# Fitting a minibinder to a hemerythrin-like domain

A phenylalanine at the end of a helix, with leucines and isoleucines nearby, marks the site considered here on a bacterial hemerythrin-like domain-containing protein. The binder is a 68-residue minibinder.

Target sequence: MSRFAWDDSISLNIAAIDDQHKALISWIDALYESVQKCEGEQVIGDVLQKLISYVVMHFNEEERLMLSFNYPVFTSHRQEHDYYVTKLKDLQERFRKGEEISGDTLDFMADWIVCHIKGTDQNFGRFLREIPKK

Starting binder: QNNSSGYSHADPGFRKMVIDILVELLMDDFPKKTKAEVRYYVKKFVRENPKLNAAELFYKVRDELESQ

All structures and effects on binding are computed predictions, presumably reasonable but not measured.

That phenylalanine is the target's F69. Binder helix 1 runs across it and target I14, I17 and L65, while helix 3 meets target S68 and the stretch from I131 to K133. Each round mutates the incumbent, the best design so far, and mutations carry forward only when they improve on it.

## Helix 1 beside target L128

Round 1 makes L25Y, replacing a leucine that rests against target L128 and R129. Introducing it sharply lowers predicted affinity. The variant cannot be placed reliably on the target, so we can only infer that tyrosine is too bulky or too polar here.

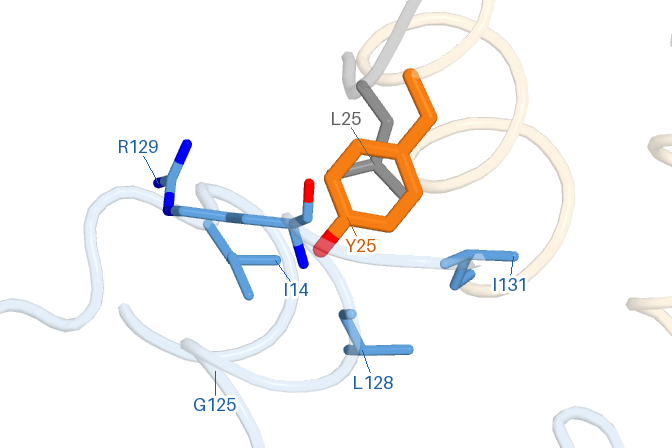
L25Y, with the old side chain in gray, the new one in orange, and target residues including L128 and R129 in blue. Here and below, any dashes link polar atoms that lie close in one sampled model; a bond that most other predictions lack is treated as absent in the text.

Round 2, L25P/R62Q, changes the same leucine and an arginine that touches target K133. This variant is predicted to bind far worse. Again no dependable complex emerges. Proline lacks a backbone NH and may distort helix 1, though R62Q could share the blame.

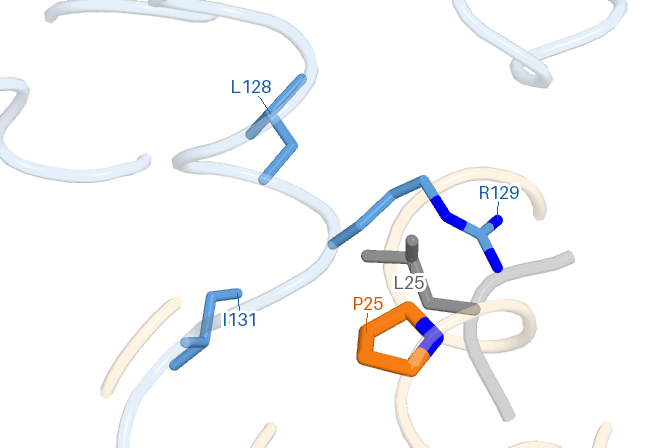
L25P beside target L128, R129 and I131.

## Target S68 and the loop at N13

Round 3 makes A55L, where the alanine only grazes target F69. The result is a large predicted gain in affinity, and the variant becomes the incumbent. L55 lies against target F69, N70 and I131 and makes a backbone hydrogen bond with S68. Binder N53 and A54 add hydrogen bonds to target N70 and S68, respectively. Leucine probably fills space that alanine leaves empty, seating the start of helix 3.

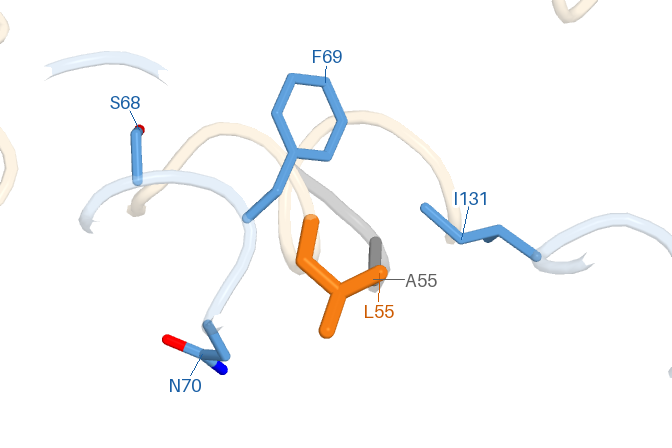
A55L with target S68, F69, N70 and I131.

Round 4 is E24Q/F58Y. The glutamate touches target I14, hydrogen-bonds to the A15 backbone and forms a salt bridge with R129; the phenylalanine meets target I131 and P132. Predicted affinity increases, and both mutations are kept. Q24 bonds to the backbones of both target N13 and A15, Y58 retains target I131, and binder positions 24 and 28 lose their salt bridges to R129. An amide both donates and accepts hydrogen bonds, which may suit exposed backbone, but either mutation could be responsible.

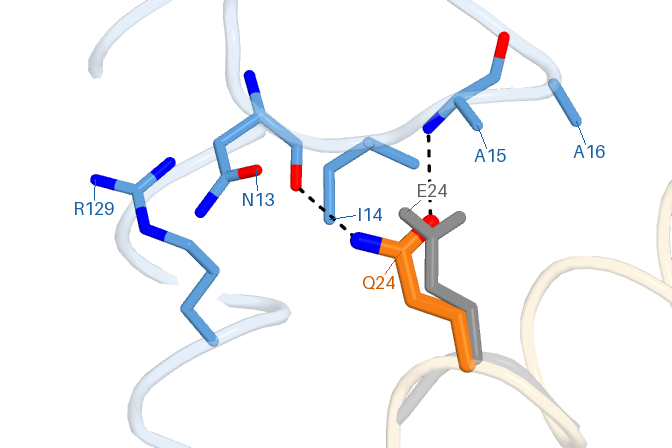
E24Q with target N13, I14, A15 and R129.

Round 5, L55K, replaces the leucine lying against target F69, N70 and I131. Introducing lysine lowers modelled affinity. K55 holds target F69 and the S68 backbone bond but gives up N70 and I131. A flexible, charged side chain seems a poor match for this largely nonpolar patch.

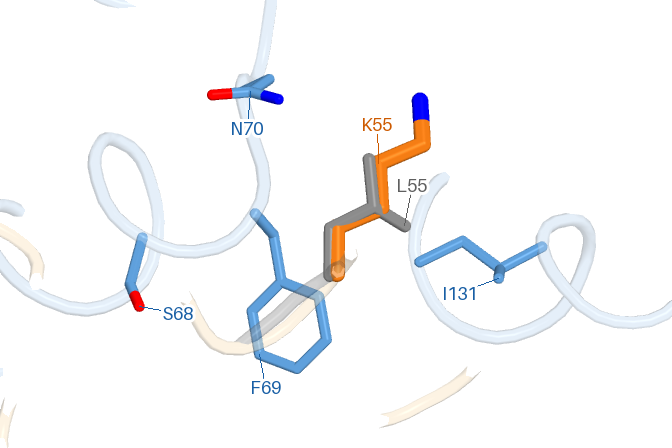
L55K beside target S68, F69, N70 and I131.

Round 6, Q24L, removes the amide bonded to target N13 and A15. The variant is expected to bind worse. Leucine still touches target I14 but makes neither hydrogen bond, and binder M17 and I21 both lose target I17. The position appears to prefer a polar side chain.

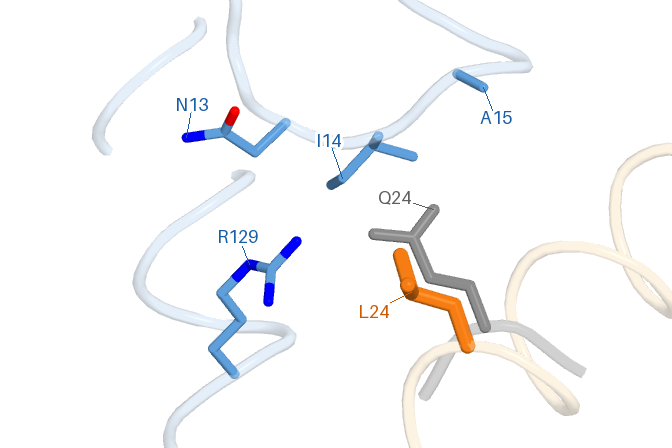
Q24L near target N13, I14 and A15.

## Target P132 and the flanks of the site

Round 7 makes D29Y, replacing an aspartate that forms a salt bridge with target K133. The prediction is a gain in affinity, so Y29 joins the incumbent. The tyrosine settles against target P132, as do binder L25 and D28, while binder Y59 loses its hydrogen bond there. Aromatic rings often pair well with proline, and this packing plausibly outweighs an exposed salt bridge.

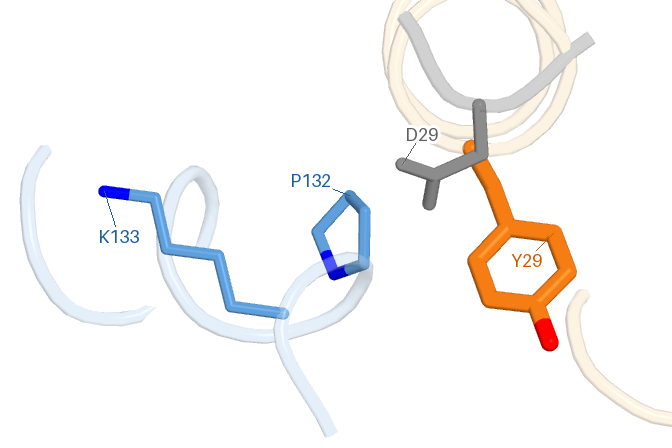
D29Y with target P132 and K133.

Round 8 is M17L/Q24D. The methionine touches target A16, Q20 and L65, and the glutamine bonds to target N13 and A15. Predicted affinity is maintained, so the incumbent stays. L17 trades target Q20 for E61, and D24 loses both hydrogen bonds. Binder D28 regains its salt bridge with target R129, which may compensate.

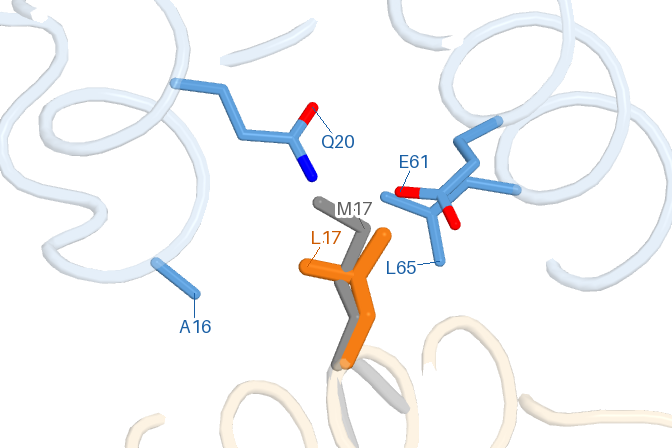
M17L among target A16, Q20, E61 and L65.

Round 9, S5E/Y59V, changes a serine with no stable partner and a tyrosine that now only brushes target I131. Introducing the pair lowers predicted affinity. Neither new residue holds a contact, while binder L25 loses target F69 and I131, and binder D28 loses target P132. Y59 may help position helix 1, but its effect cannot be separated from that of S5E.

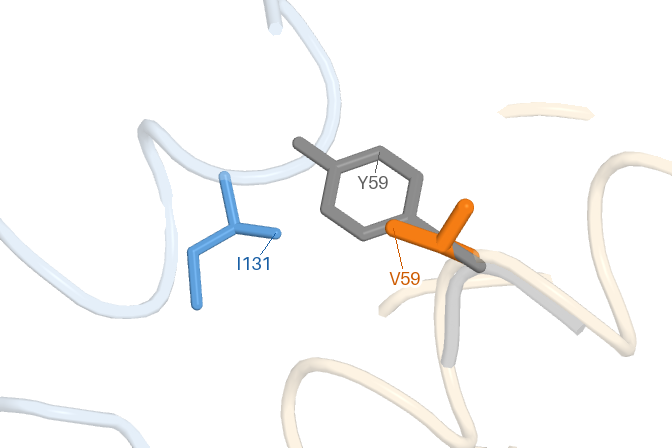
Y59V near target I131.

## The binder's loops and the target helix bearing R64

Round 10, N2D/S8V, changes two loop residues that have no lasting contact with the target. The variant is predicted to bind better and becomes the incumbent. D2 stays free, V8 skims target S68, binder G6 gains a backbone hydrogen bond to S68, and binder M17 reaches target E61. The loop may settle more favorably, though the contacts do not reveal which mutation matters.

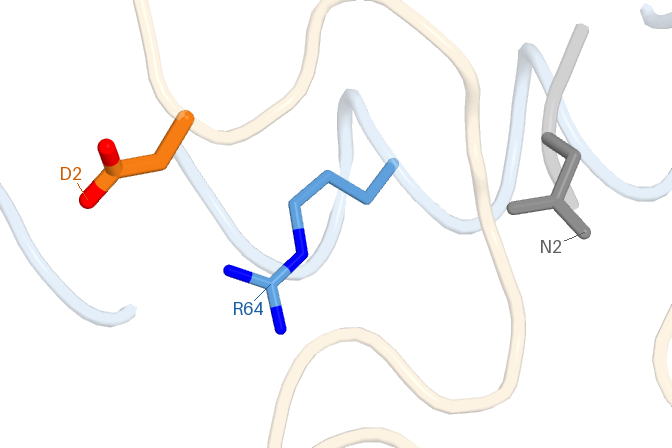
N2D and target R64, with the old binder laid onto the new pose.

Round 11 makes F14L, replacing a ring that lies on target R64 and L65. The computed outcome is a loss in affinity. Leucine touches the same two residues, but binder I21 loses target A16 and binder L25 loses target F69. The broader ring probably helps set how helix 1 lies on the target.

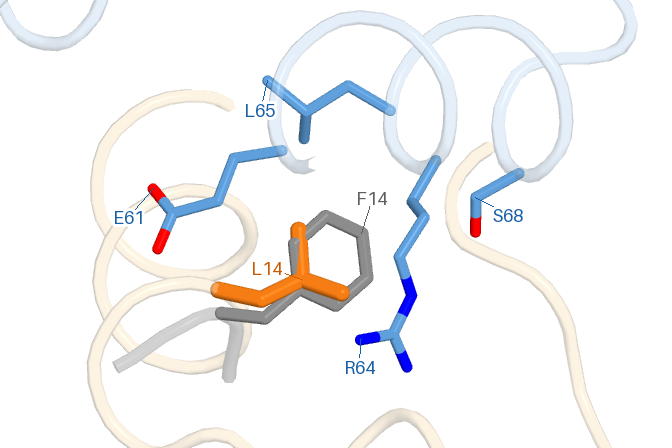
F14L with target E61, R64, L65 and S68.

Round 12, K32D, reverses the charge of a loop residue with no regular target partner. Modelled affinity is about the same. The aspartate finds no partner either, which likely explains the tolerance.

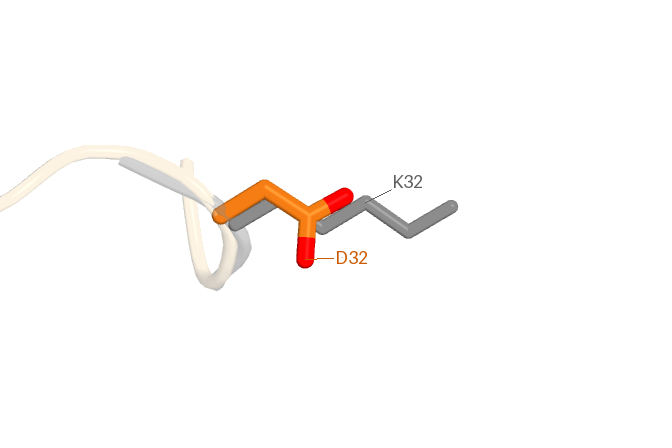
K32D, with no target residue close enough to draw.

## Around target F69

Round 13 is I21W/Y58N. The isoleucine nestles among target I14, A16, I17, L65 and F69, and the tyrosine touches target I131. Introducing both greatly lowers predicted affinity. W21 reaches target L12 and L128 but loses A16 and I17, N58 hardly meets target I131, and binder Q24 loses both hydrogen bonds. Tryptophan may wedge helix 1 out of place, although losing the ring at 58 could also contribute.

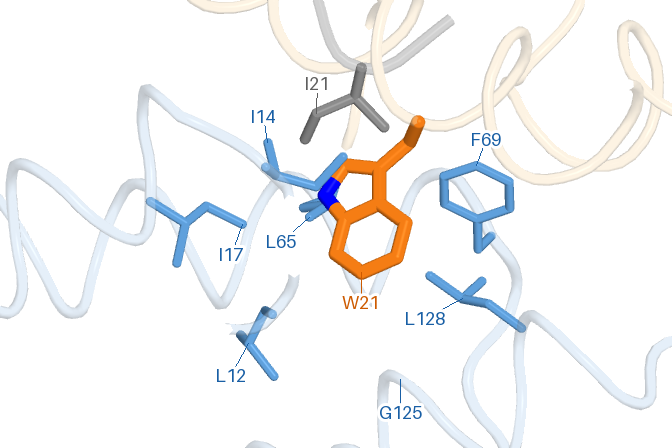
I21W among target L12, I14, I17, L65, F69 and L128.

Round 14, L55Y, returns to the leucine touching target F69, N70 and I131. This variant is expected to bind about as well as the incumbent, which keeps L55. Tyrosine retains target F69, N70 and the S68 backbone bond without I131. The position thus seems to accept a ring, and the I131 contact appears dispensable.

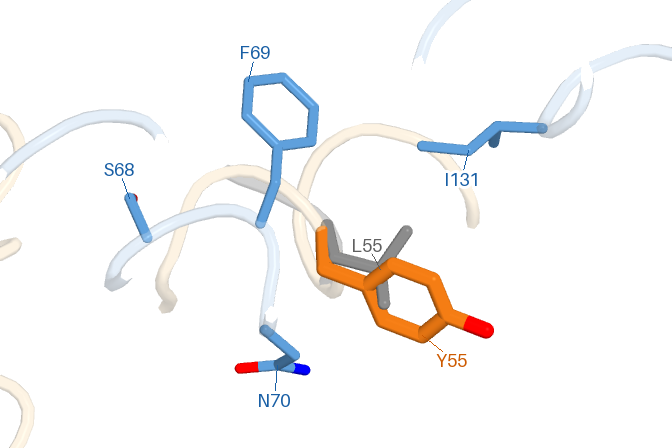
L55Y with target S68, F69, N70 and I131.

Round 15, L22F/L55F, replaces two leucines that both touch target F69. The prediction is a large loss in affinity. Both rings meet F69, but binder I21 and L25 lose it. Since tyrosine is tolerated at 55, crowding by F22, alone or together with F55, is the likelier cause, though neither is tested separately.

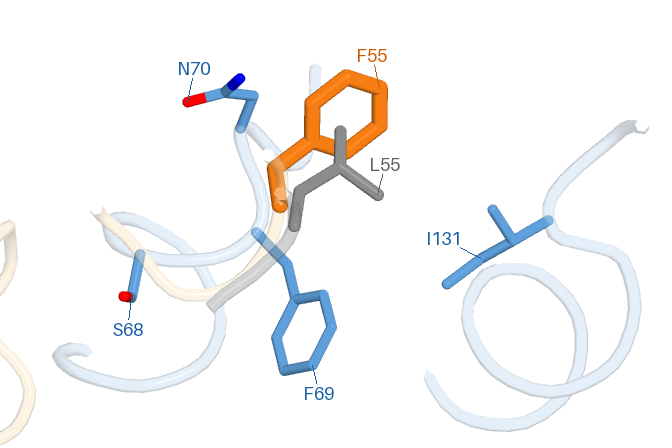
L55F beside target S68, F69, N70 and I131.

## The two ends of helix 1

Round 16 is G13K/M17L. The glycine lies just within reach of target E61, and the methionine touches target A16, I17, Q20, E61 and L65. Predicted affinity holds level with the incumbent's. L17 keeps target A16, E61 and L65, while K13 only grazes E61, apparently forming no useful salt bridge.

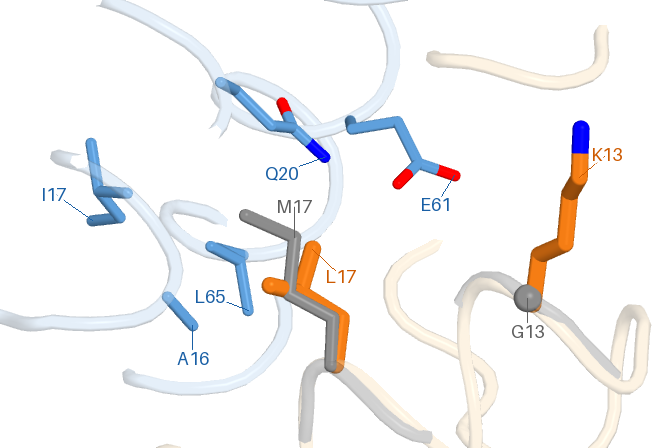
G13K and M17L with target A16, I17, Q20, E61 and L65.

Round 17, G13A, changes the same glycine near target E61. Introducing alanine leaves modelled affinity essentially unchanged. A13 has no persistent contact, suggesting that this position lies outside the working interface.

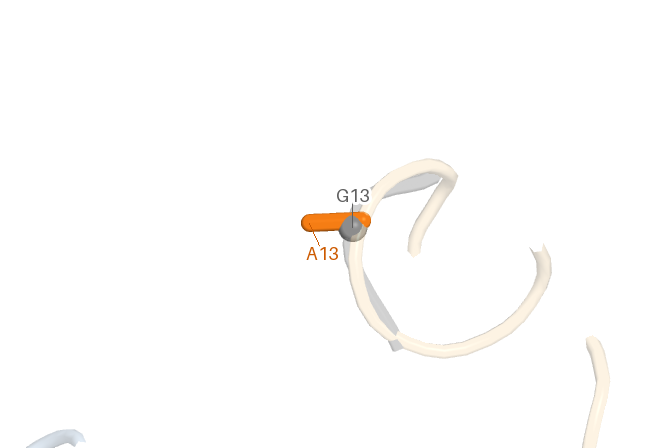
G13A, with no target residue near enough to show.

Round 18 makes M17L alone, replacing the methionine that spans target A16, I17, Q20, E61 and L65. The variant is predicted to bind about the same. Leucine gives up target I17 and Q20, so covering A16, E61 and L65 appears sufficient, in agreement with rounds 8 and 16.

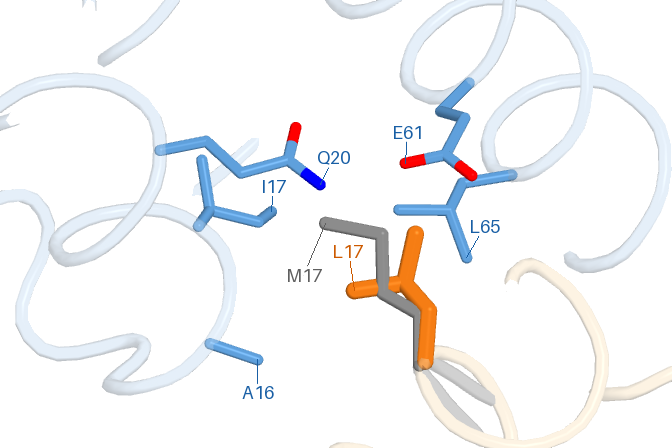
M17L beside target A16, I17, Q20, E61 and L65.

Round 19, Q1Y/D28E, changes a glutamine that brushes target R78 and an aspartate resting on target P132. The computed result is no appreciable change in affinity. Y1 finds no stable partner and E28 still meets P132, so the interface seems little disturbed.

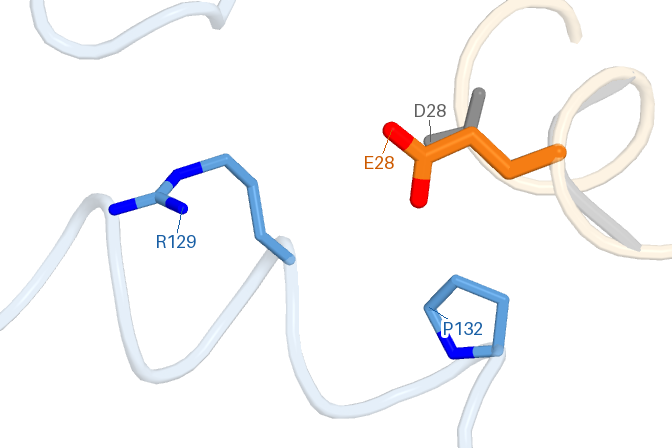
D28E with target R129 and P132.

## The whole interface

The best design overall comes from round 10 and carries N2D/S8V/E24Q/D29Y/A55L/F58Y. It is predicted to bind far better than the start, with a confidently modelled interface.

Final binder: QDNSSGYVHADPGFRKMVIDILVQLLMDYFPKKTKAEVRYYVKKFVRENPKLNALELYYKVRDELESQ

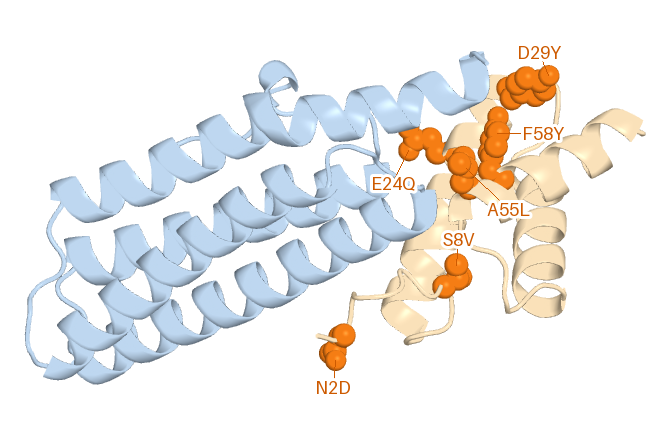
The final complex, with the target in pale blue, the binder in pale orange and side chains that differ from the start as orange spheres.

The predictions favor medium-sized aliphatic side chains around target F69: binder I21, L22, L25 and L55. At 55, leucine does far better than alanine, and tyrosine does about as well as leucine. Toward target L65, they prefer phenylalanine to leucine at binder position 14 and accept methionine or leucine at 17.

At the edges, they favor a polar residue at binder position 24, such as a glutamine bonding to the target backbone at N13 and A15, and tyrosine at 29 against target P132. The best design also hydrogen-bonds to target S68 and N70 and pairs binder D11 with target R64. Support for binder D2, V8, Y58 and Y59 comes only from paired mutations, while positions 1, 13, 28 and 32 tolerate the changes tried.

In the binder, the predictions disfavor tyrosine at 25, lysine at 55 and leucine at 24. On the less direct evidence of paired mutations, they also warn against proline at 25 and bulky rings at 21 or 22.